Changing a minibinder against an Ecm29 N-terminal domain protein

A leucine ringed by a glutamine, a glutamate and an arginine marks this helical site on the target, a proteasome component Ecm29 N-terminal domain-containing protein from flowering plants. All structures and binding effects described here are computed, not measured.

Target sequence: MADSSSSSAASTAVASSDSEREELLDRMLTRLALCDDSKLQPLLSKLLPLTISSLSSQSPAVRNKVLEILSHVNKRVKHQLEIGLPLLELWKLYSEANAAPMVRNFCIVYIEMAFERVHGKEKEDLVPLLVVNISKLPHQHQEIILRIATKA

Starting minibinder, 65 residues: MSLETYIAIRDDLLKVLEDAVRRYEEAKGNPRERRRLAKKIRMVAILLYRTYKTIKRKARARAAA

Modelled complex:
């Protein structure tokens, strides 16, 4: 469609941005469905942070699509602990100064899942990273991080 | 023990944890010391987790009363 340079262009860009986000998420769901297990870990390293960061959108349609994707991810990896999840990338997203509360809430859940898939030797070195600023976090997140530490 | 006592214990353990993490970062280049501190950090984290769970349980009980 034609682009307008009027004030409606800003309104159209916002609606188009939510629609574009939905289409992006649909494509990611398709890529997930078509990806075999041998290529799943590299795909998830990019897909999970992007999908979770989309929860900053106020659009219910965008948020519902994110939840659909995450449901498929959970089912796909639930019984395959050898498939690693992108812990450090999720921690980076979690730690961003302006991260939305919903983004942080979902990140911390997947960080715990990712930690369970880290080789035991490497878990020890991750605990200091996760707890370095723990007193500055919401108490609910402090409890989750401490639970993660108990699994090292 | 009272809820307030557990909160005080939590605050003390947080200080112990923060000190251990600081020392862990300062010990880059000393693998033995970093391993020792990592074990201490994990042990303190376990105690903190237990304390948080107890605080949560007691706070819920007080709110329900």
């Amino acid at each position: 469609m034609a682009d307008s340079s009027s004030s409606s262009a800003a309104s159209t860009a916002v609606a188009s941005s939510d629609s574009e986000r939905e289409e992006l998420l649909d494509r990611m769901l398709t890529r997930l469905a078509l990806c075999d297990d041998s290529k799943l870990q590299p795909l998830l390293s990019k897909l999970l942070p992007l999908t979770i960061s989309s929860l900053s959108s106020q659009s219910p349609a965008v948020r519902n699509k994110v939840l659909e994707i995450l449901s498929h991810v959970n089912k796909r990896v639930k019984h395959q602990l050898e498939i690693g999840l992108p812990l450090l990338e999720l921690w980076k997203l979690y730690s961003e100064a302006n991260a939305a509360p919903m983004v942080r809430n979902f990140c911390i859940v997947y960080i715990e899942m990712a930690f369970e898939r880290v080789h035991g030797k490497e878990k020890e070195d991750l605990v200091p990273l996760l707890v370095v600023n723990i007193s500055k976090l919401p108490h609910q997140h402090q409890e989750i991080i401490l639970r993660i530490a108990t699994k090292a | 023990m009272s809820l307030e006592t557990y909160i005080a214990i939590r605050d003390d353990l947080l200080k112990v944890l923060e000190d251990a993490v600081r020392r862990y970062e300062e010990a880059k280049g000393n693998p033995r010391e970093r391993r020792r501190l990592a074990k201490k950090i994990r042990m303190v984290a376990i105690l903190l987790y237990r304390t948080y769970k107890t605080i949560k349980r007691k706070a819920r009980a007080r709110a329900a009363a």

That leucine is Leu146, and the site spans target residues 124 to 152; all lower numbers below belong to the binder. The binder's first helix lies along Pro128, Val131, Val132 and Ser135, while its second runs from Glu124 across Thr150 and Leu146 to Glu143. Each mutant is compared with the template, the best design up to that point.

1. For the T51V+Y52F mutant, predicted binding to the target improves. In the second helix, Tyr52 hydrogen-bonds to Gln142 and rests on Leu146. Phe52 gives up that bond but lies against Gln142, Glu143 and Leu146, suggesting that the ring matters more than the hydroxyl. Position 51 makes no lasting contact either way, and Arg42 loses its bond to the Thr150 backbone. Neither change can be credited alone, and both enter the template.

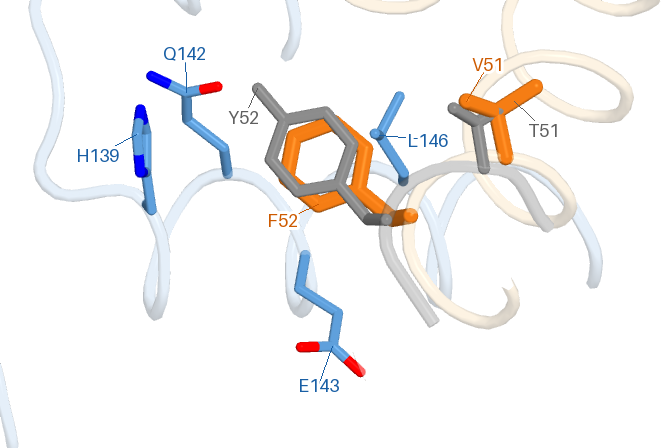
T51V+Y52F near target His139, Gln142, Glu143 and Leu146, with old side chains gray, new ones orange and target residues blue. Only one of the repeated predictions is pictured each time, with dashes for its possible hydrogen bonds; the discussion ignores those that don't recur across predictions.

2. Basically, Y24W leaves predicted binding where it is. Either ring in the first helix covers Pro128, as aromatic rings often do with proline. New contacts from Ala38 to Pro128 and from Lys39 and Arg42 to Glu124 bring no clear benefit, so Tyr24 stays.

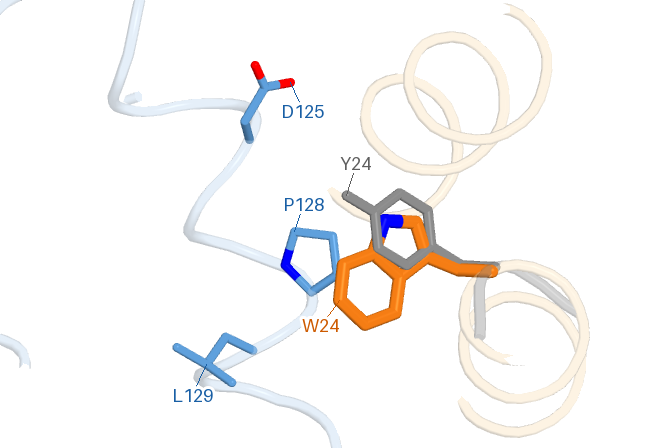
Y24W beside target Asp125, Pro128 and Leu129.

3. In the E18L+R42M mutant, computed recognition of the target is poorer. Glu18, in the first helix, hydrogen-bonds to the side chain and backbone of Ser135, whereas leucine only brushes that region. In the second helix, Met42 touches Glu124, Val127 and Ala152 but lacks arginine's bond to the Ala152 backbone. Lost polar contacts may be the cost, and both changes are dropped.

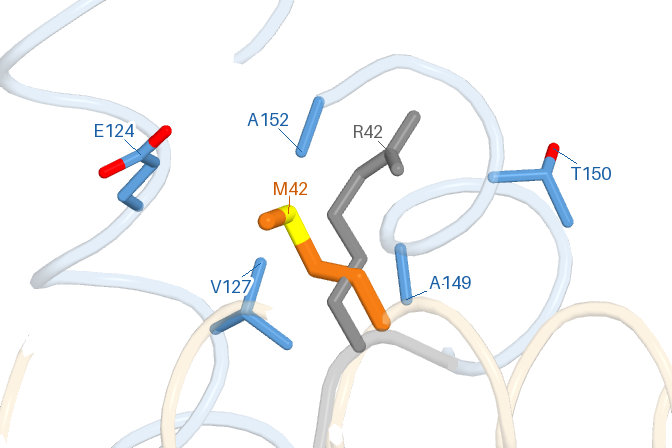
R42M among target Glu124, Val127, Ala149, Thr150 and Ala152.

4. The R42W+I46L mutant is expected to lose affinity. Trp42 leaves Ala152 and hydrogen-bonds to the Ala149 backbone instead, while Leu46 meets Thr150 just as isoleucine does. The bulky indole may fit this end of the site badly, although the two effects cannot be separated.

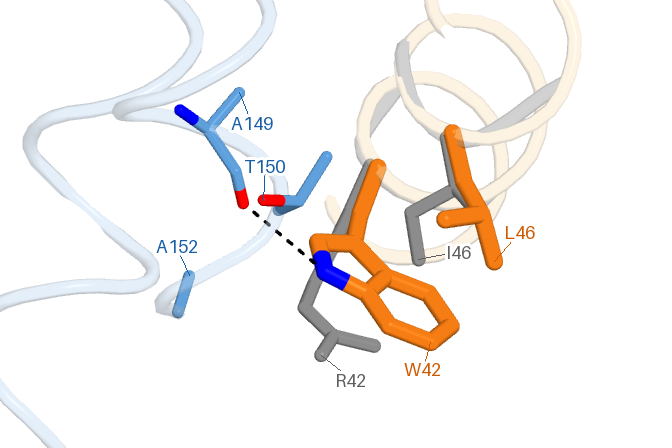
R42W+I46L near target Ala149, Thr150 and Ala152.

5. The binder is altered by E18I+A45M, and its modelled grip loosens. Ile18 trades the Ser135 hydrogen bonds for contact with Ile134. Ala45, in the second helix, only grazes Leu146 and Ala149; methionine presses on both and reaches Val127. Arg10 gains His139 and Val21 gains Pro128 and Val131, but Leu17, Ile41 and Arg42 lose their packing, hinting that the binder shifts on the site.

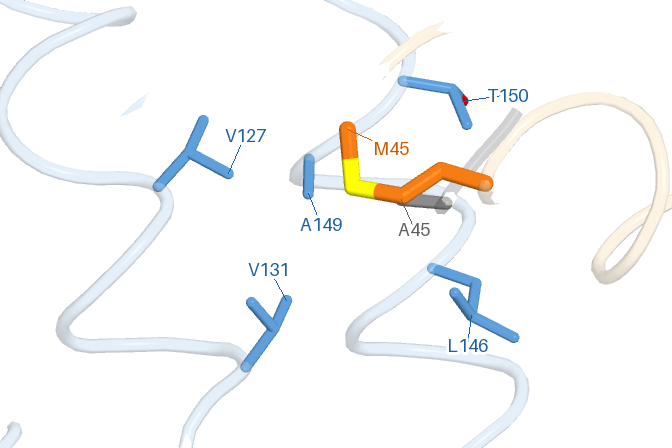
A45M facing target Val127, Val131, Leu146, Ala149 and Thr150.

6. Following K56R, predicted binding is essentially unaltered. Both side chains form a salt bridge from the second helix to Glu143, so either positive charge seems to serve. The template keeps lysine.

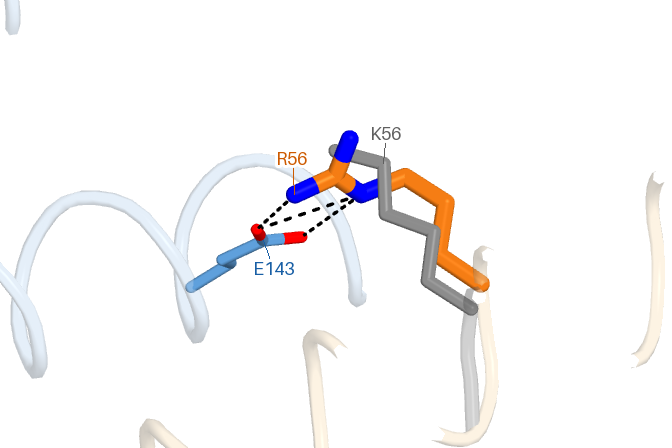
K56R opposite target Glu143.

7. For the L48F mutant, predicted binding deteriorates sharply. Both residues lie against Leu146 from the second helix, and the mutant even adds contacts from Leu14 to Ser135 and Phe52 to His139. The contacts do not explain the loss; perhaps a rigid ring fits poorly where leucine sits comfortably.

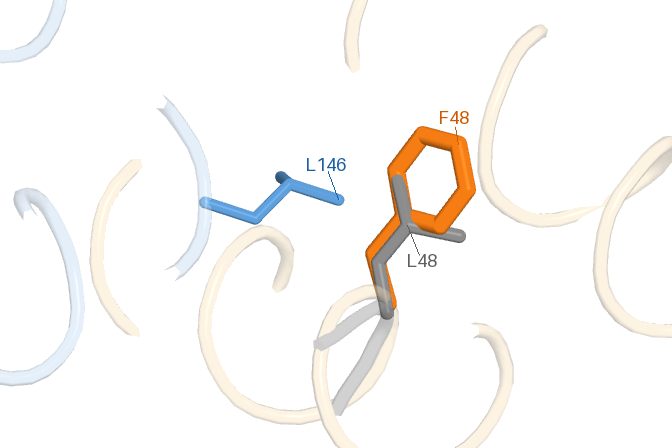
L48F against target Leu146.

8. Basically, Y24W+R42L moves computed binding neither up nor down. Trp24 still covers Pro128, and Leu42 touches Glu124 and Ala152 without a hydrogen bond. Arginine's backbone bond thus looks dispensable, which points to position 18 as the likelier problem in mutant 3. The template is unchanged.

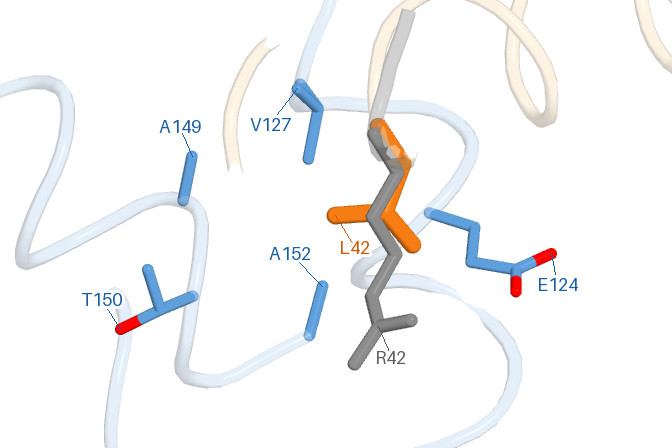
R42L near target Glu124, Val127, Ala149, Thr150 and Ala152.

9. In the L17G+F52E mutant, predicted recognition is far poorer. The template sets Leu17, in the first helix, on Val131 and Phe52 on Gln142, Glu143 and Leu146. The mutant cannot be placed reliably on the target, so its contacts are unknown. Glycine removes a hydrophobic side chain and tends to weaken helices, while glutamate could repel Glu143; either might be responsible.

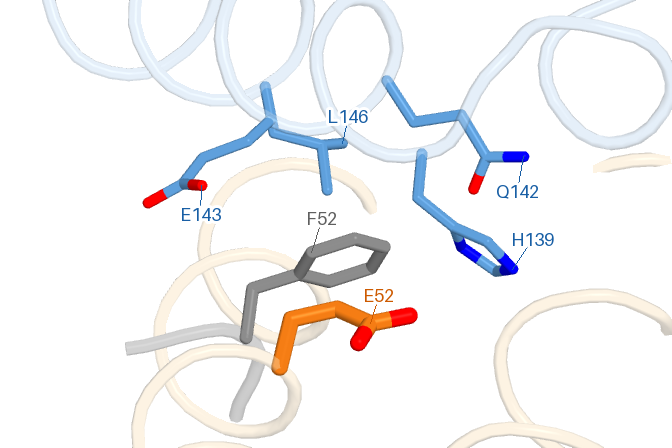
F52E with target His139, Gln142, Glu143 and Leu146.

10. The R10L+I46W mutant is predicted to lose much of its affinity. Arg10, in the first helix, skims His139, while Leu10 finds no consistent partner. Trp46 still meets Thr150, and there is added packing of Phe52 with His139 and Lys56 with Glu143. These contacts give no clear reason, though tryptophan may be too large here.

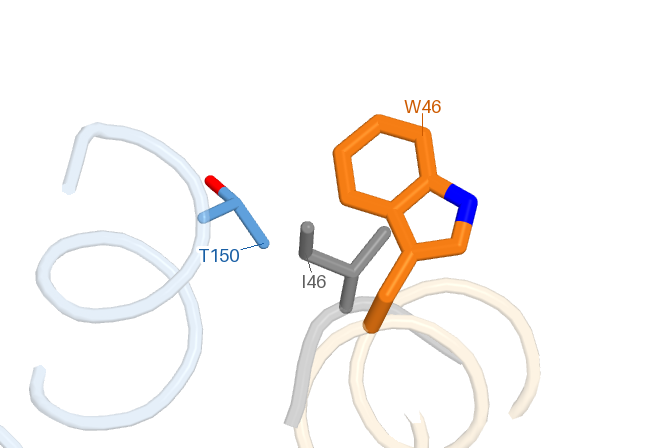
I46W beside target Thr150.

11. The binder is altered by V21F, which greatly loosens its modelled grip. Val21, in the first helix, rests on Val132, and phenylalanine reaches Pro128 as well. Despite the wider contact, the large ring plausibly holds the helix away from the target.

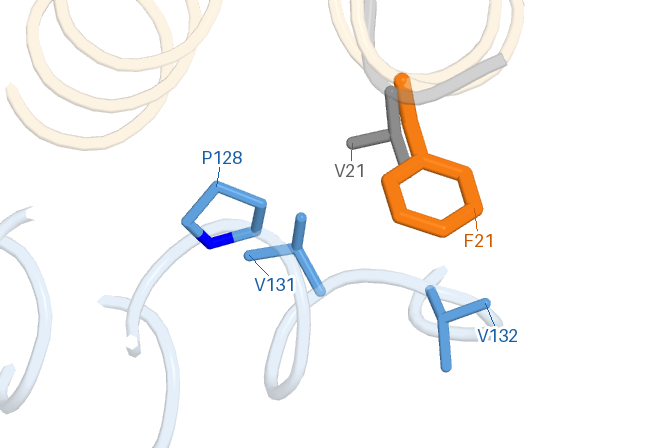
V21F facing target Pro128, Val131 and Val132.

12. Following E18D, expected binding stays about the same. The shorter aspartate loses the bond to the Ser135 backbone but keeps the one to its side chain, which appears sufficient on this template. Glu18 is retained.

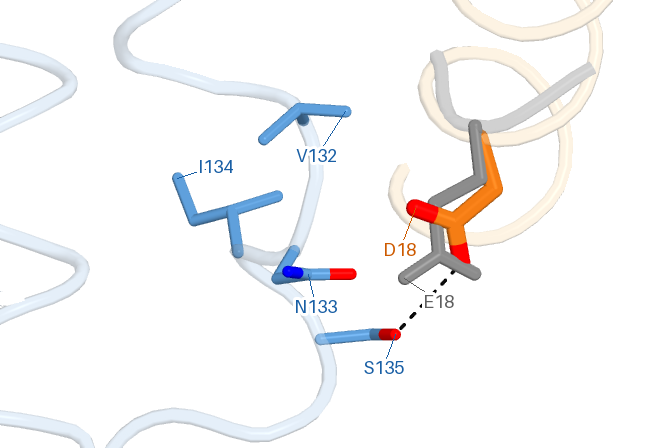
E18D near target Val132, Asn133, Ile134 and Ser135.

13. For the A45V mutant, predicted binding persists largely unchanged. Valine turns alanine's light touch into packing against Leu146, Ala149 and Thr150, but neighbouring Ile46 loses Thr150. Gain and loss may cancel, and Ala45 stays.

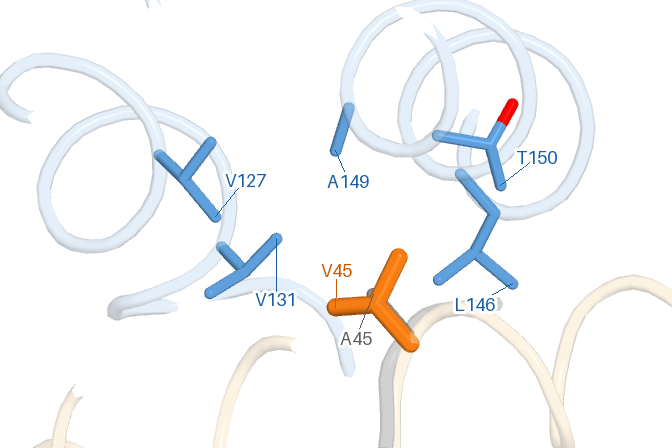
A45V facing target Val127, Val131, Leu146, Ala149 and Thr150.

14. Basically, V21A pushes predicted binding upward. Where valine meets only Val132, the smaller alanine nestles among Pro128, Val131 and Val132. Glu18 also gains contact with Asn133 and Ile134, including a hydrogen bond to the Ile134 backbone. A small side chain apparently lets the first helix settle closer, consistent with the penalty for phenylalanine. This mutant becomes the template.

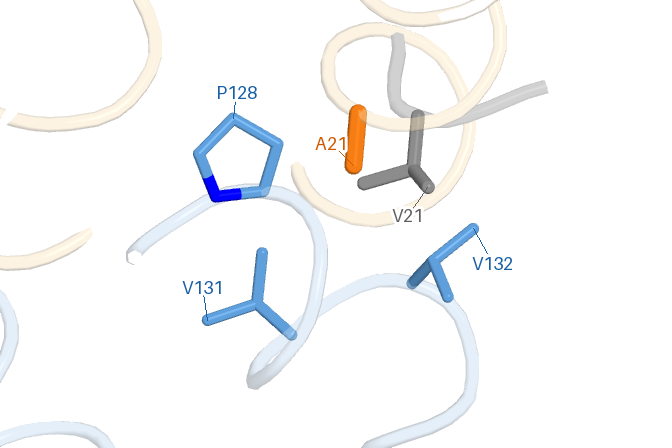
V21A among target Pro128, Val131 and Val132.

15. In the Y24W mutant of this new template, computed recognition is intact. Tyr24 now hydrogen-bonds to Asp125 as well as covering Pro128, while tryptophan simply lies against both. Either ring seems adequate, and tyrosine remains.

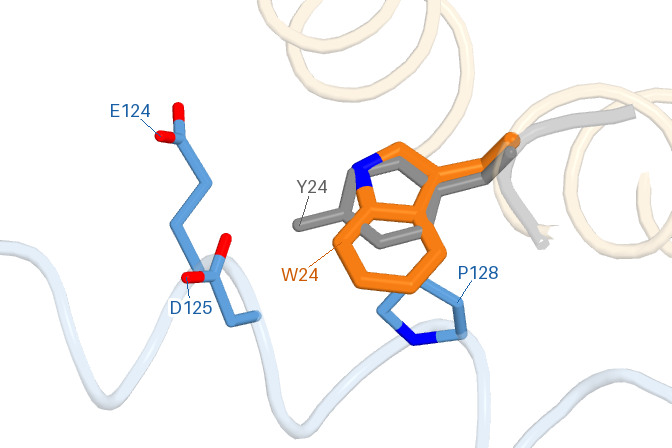
Y24W near target Glu124, Asp125 and Pro128.

16. The L14K+Y24W mutant is expected to keep the template's affinity. In the first helix, Leu14 leans on Ile134, whereas lysine hydrogen-bonds to Gln142. Trp24 again replaces the Asp125 bond with packing. These exchanges appear roughly even, and neither is adopted.

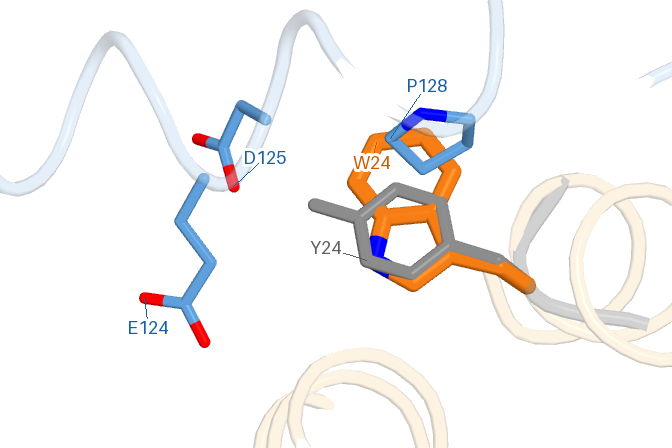
Y24W with target Glu124, Asp125 and Pro128.

17. The binder is altered by E18N+K56N, and its predicted grip becomes far looser. Asn18 keeps only the bond to the Ser135 side chain, losing glutamate's backbone bonds and packing along Val132 to Ser135. Asn56 reduces the Glu143 salt bridge to a neutral hydrogen bond. Since the earlier swaps that preserve these charges are tolerated, losing one or both charges may be the cause.

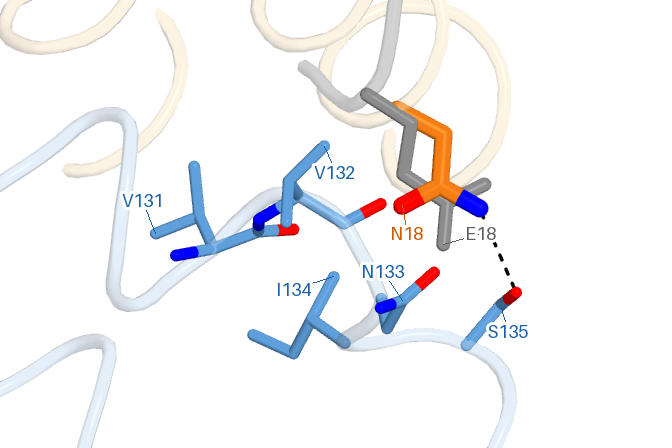
E18N near target Val131, Val132, Asn133, Ile134 and Ser135.

18. Following L14K alone, modelled binding is about unaltered. Lysine again exchanges the Ile134 contact for a hydrogen bond to Gln142, and Glu18 slips off Asn133. Position 14 seems to accept either chemistry, and leucine stays.

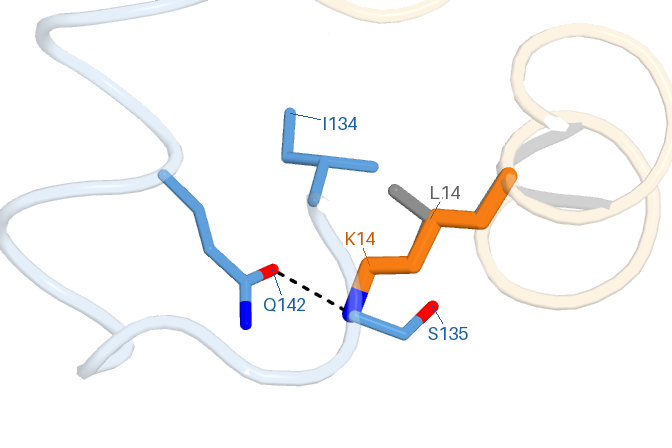
L14K near target Ile134, Ser135 and Gln142.

The best design overall is mutant 14, which carries V21A+T51V+Y52F and is predicted to bind far better than the starting minibinder.

Final sequence: MSLETYIAIRDDLLKVLEDAARRYEEAKGNPRERRRLAKKIRMVAILLYRVFKTIKRKARARAAA

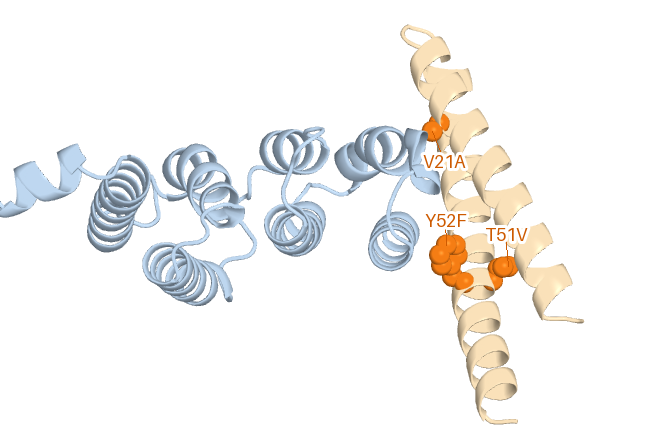
The final complex, with the target pale blue, the binder pale orange and side chains that differ from the start as orange spheres.

The predictions favor a binder that fits closely over two patches. For the target's Pro128, Val131 and Val132, they favor a small residue at 21, flanked by Leu17, Ile41 and an aromatic ring at 24. Around the target's Leu146, they favor Leu48, Tyr49 and Phe52, the last tested together with Val51, with Ile46 on Thr150. The preferred polar partners are an acidic residue at 18 for Ser135 and a basic one at 56 for Glu143. Positions 14, 42 and 45 allow some variation.

Phenylalanine at 21 or 48 is the clearest thing to avoid. On the weaker evidence of paired changes, the predictions also disfavor uncharged residues at 18 or 56, tryptophan at 42 or 46, methionine at 45, and glycine at 17 with glutamate at 52. On this surface, extra bulk often adds contacts without improving predicted binding.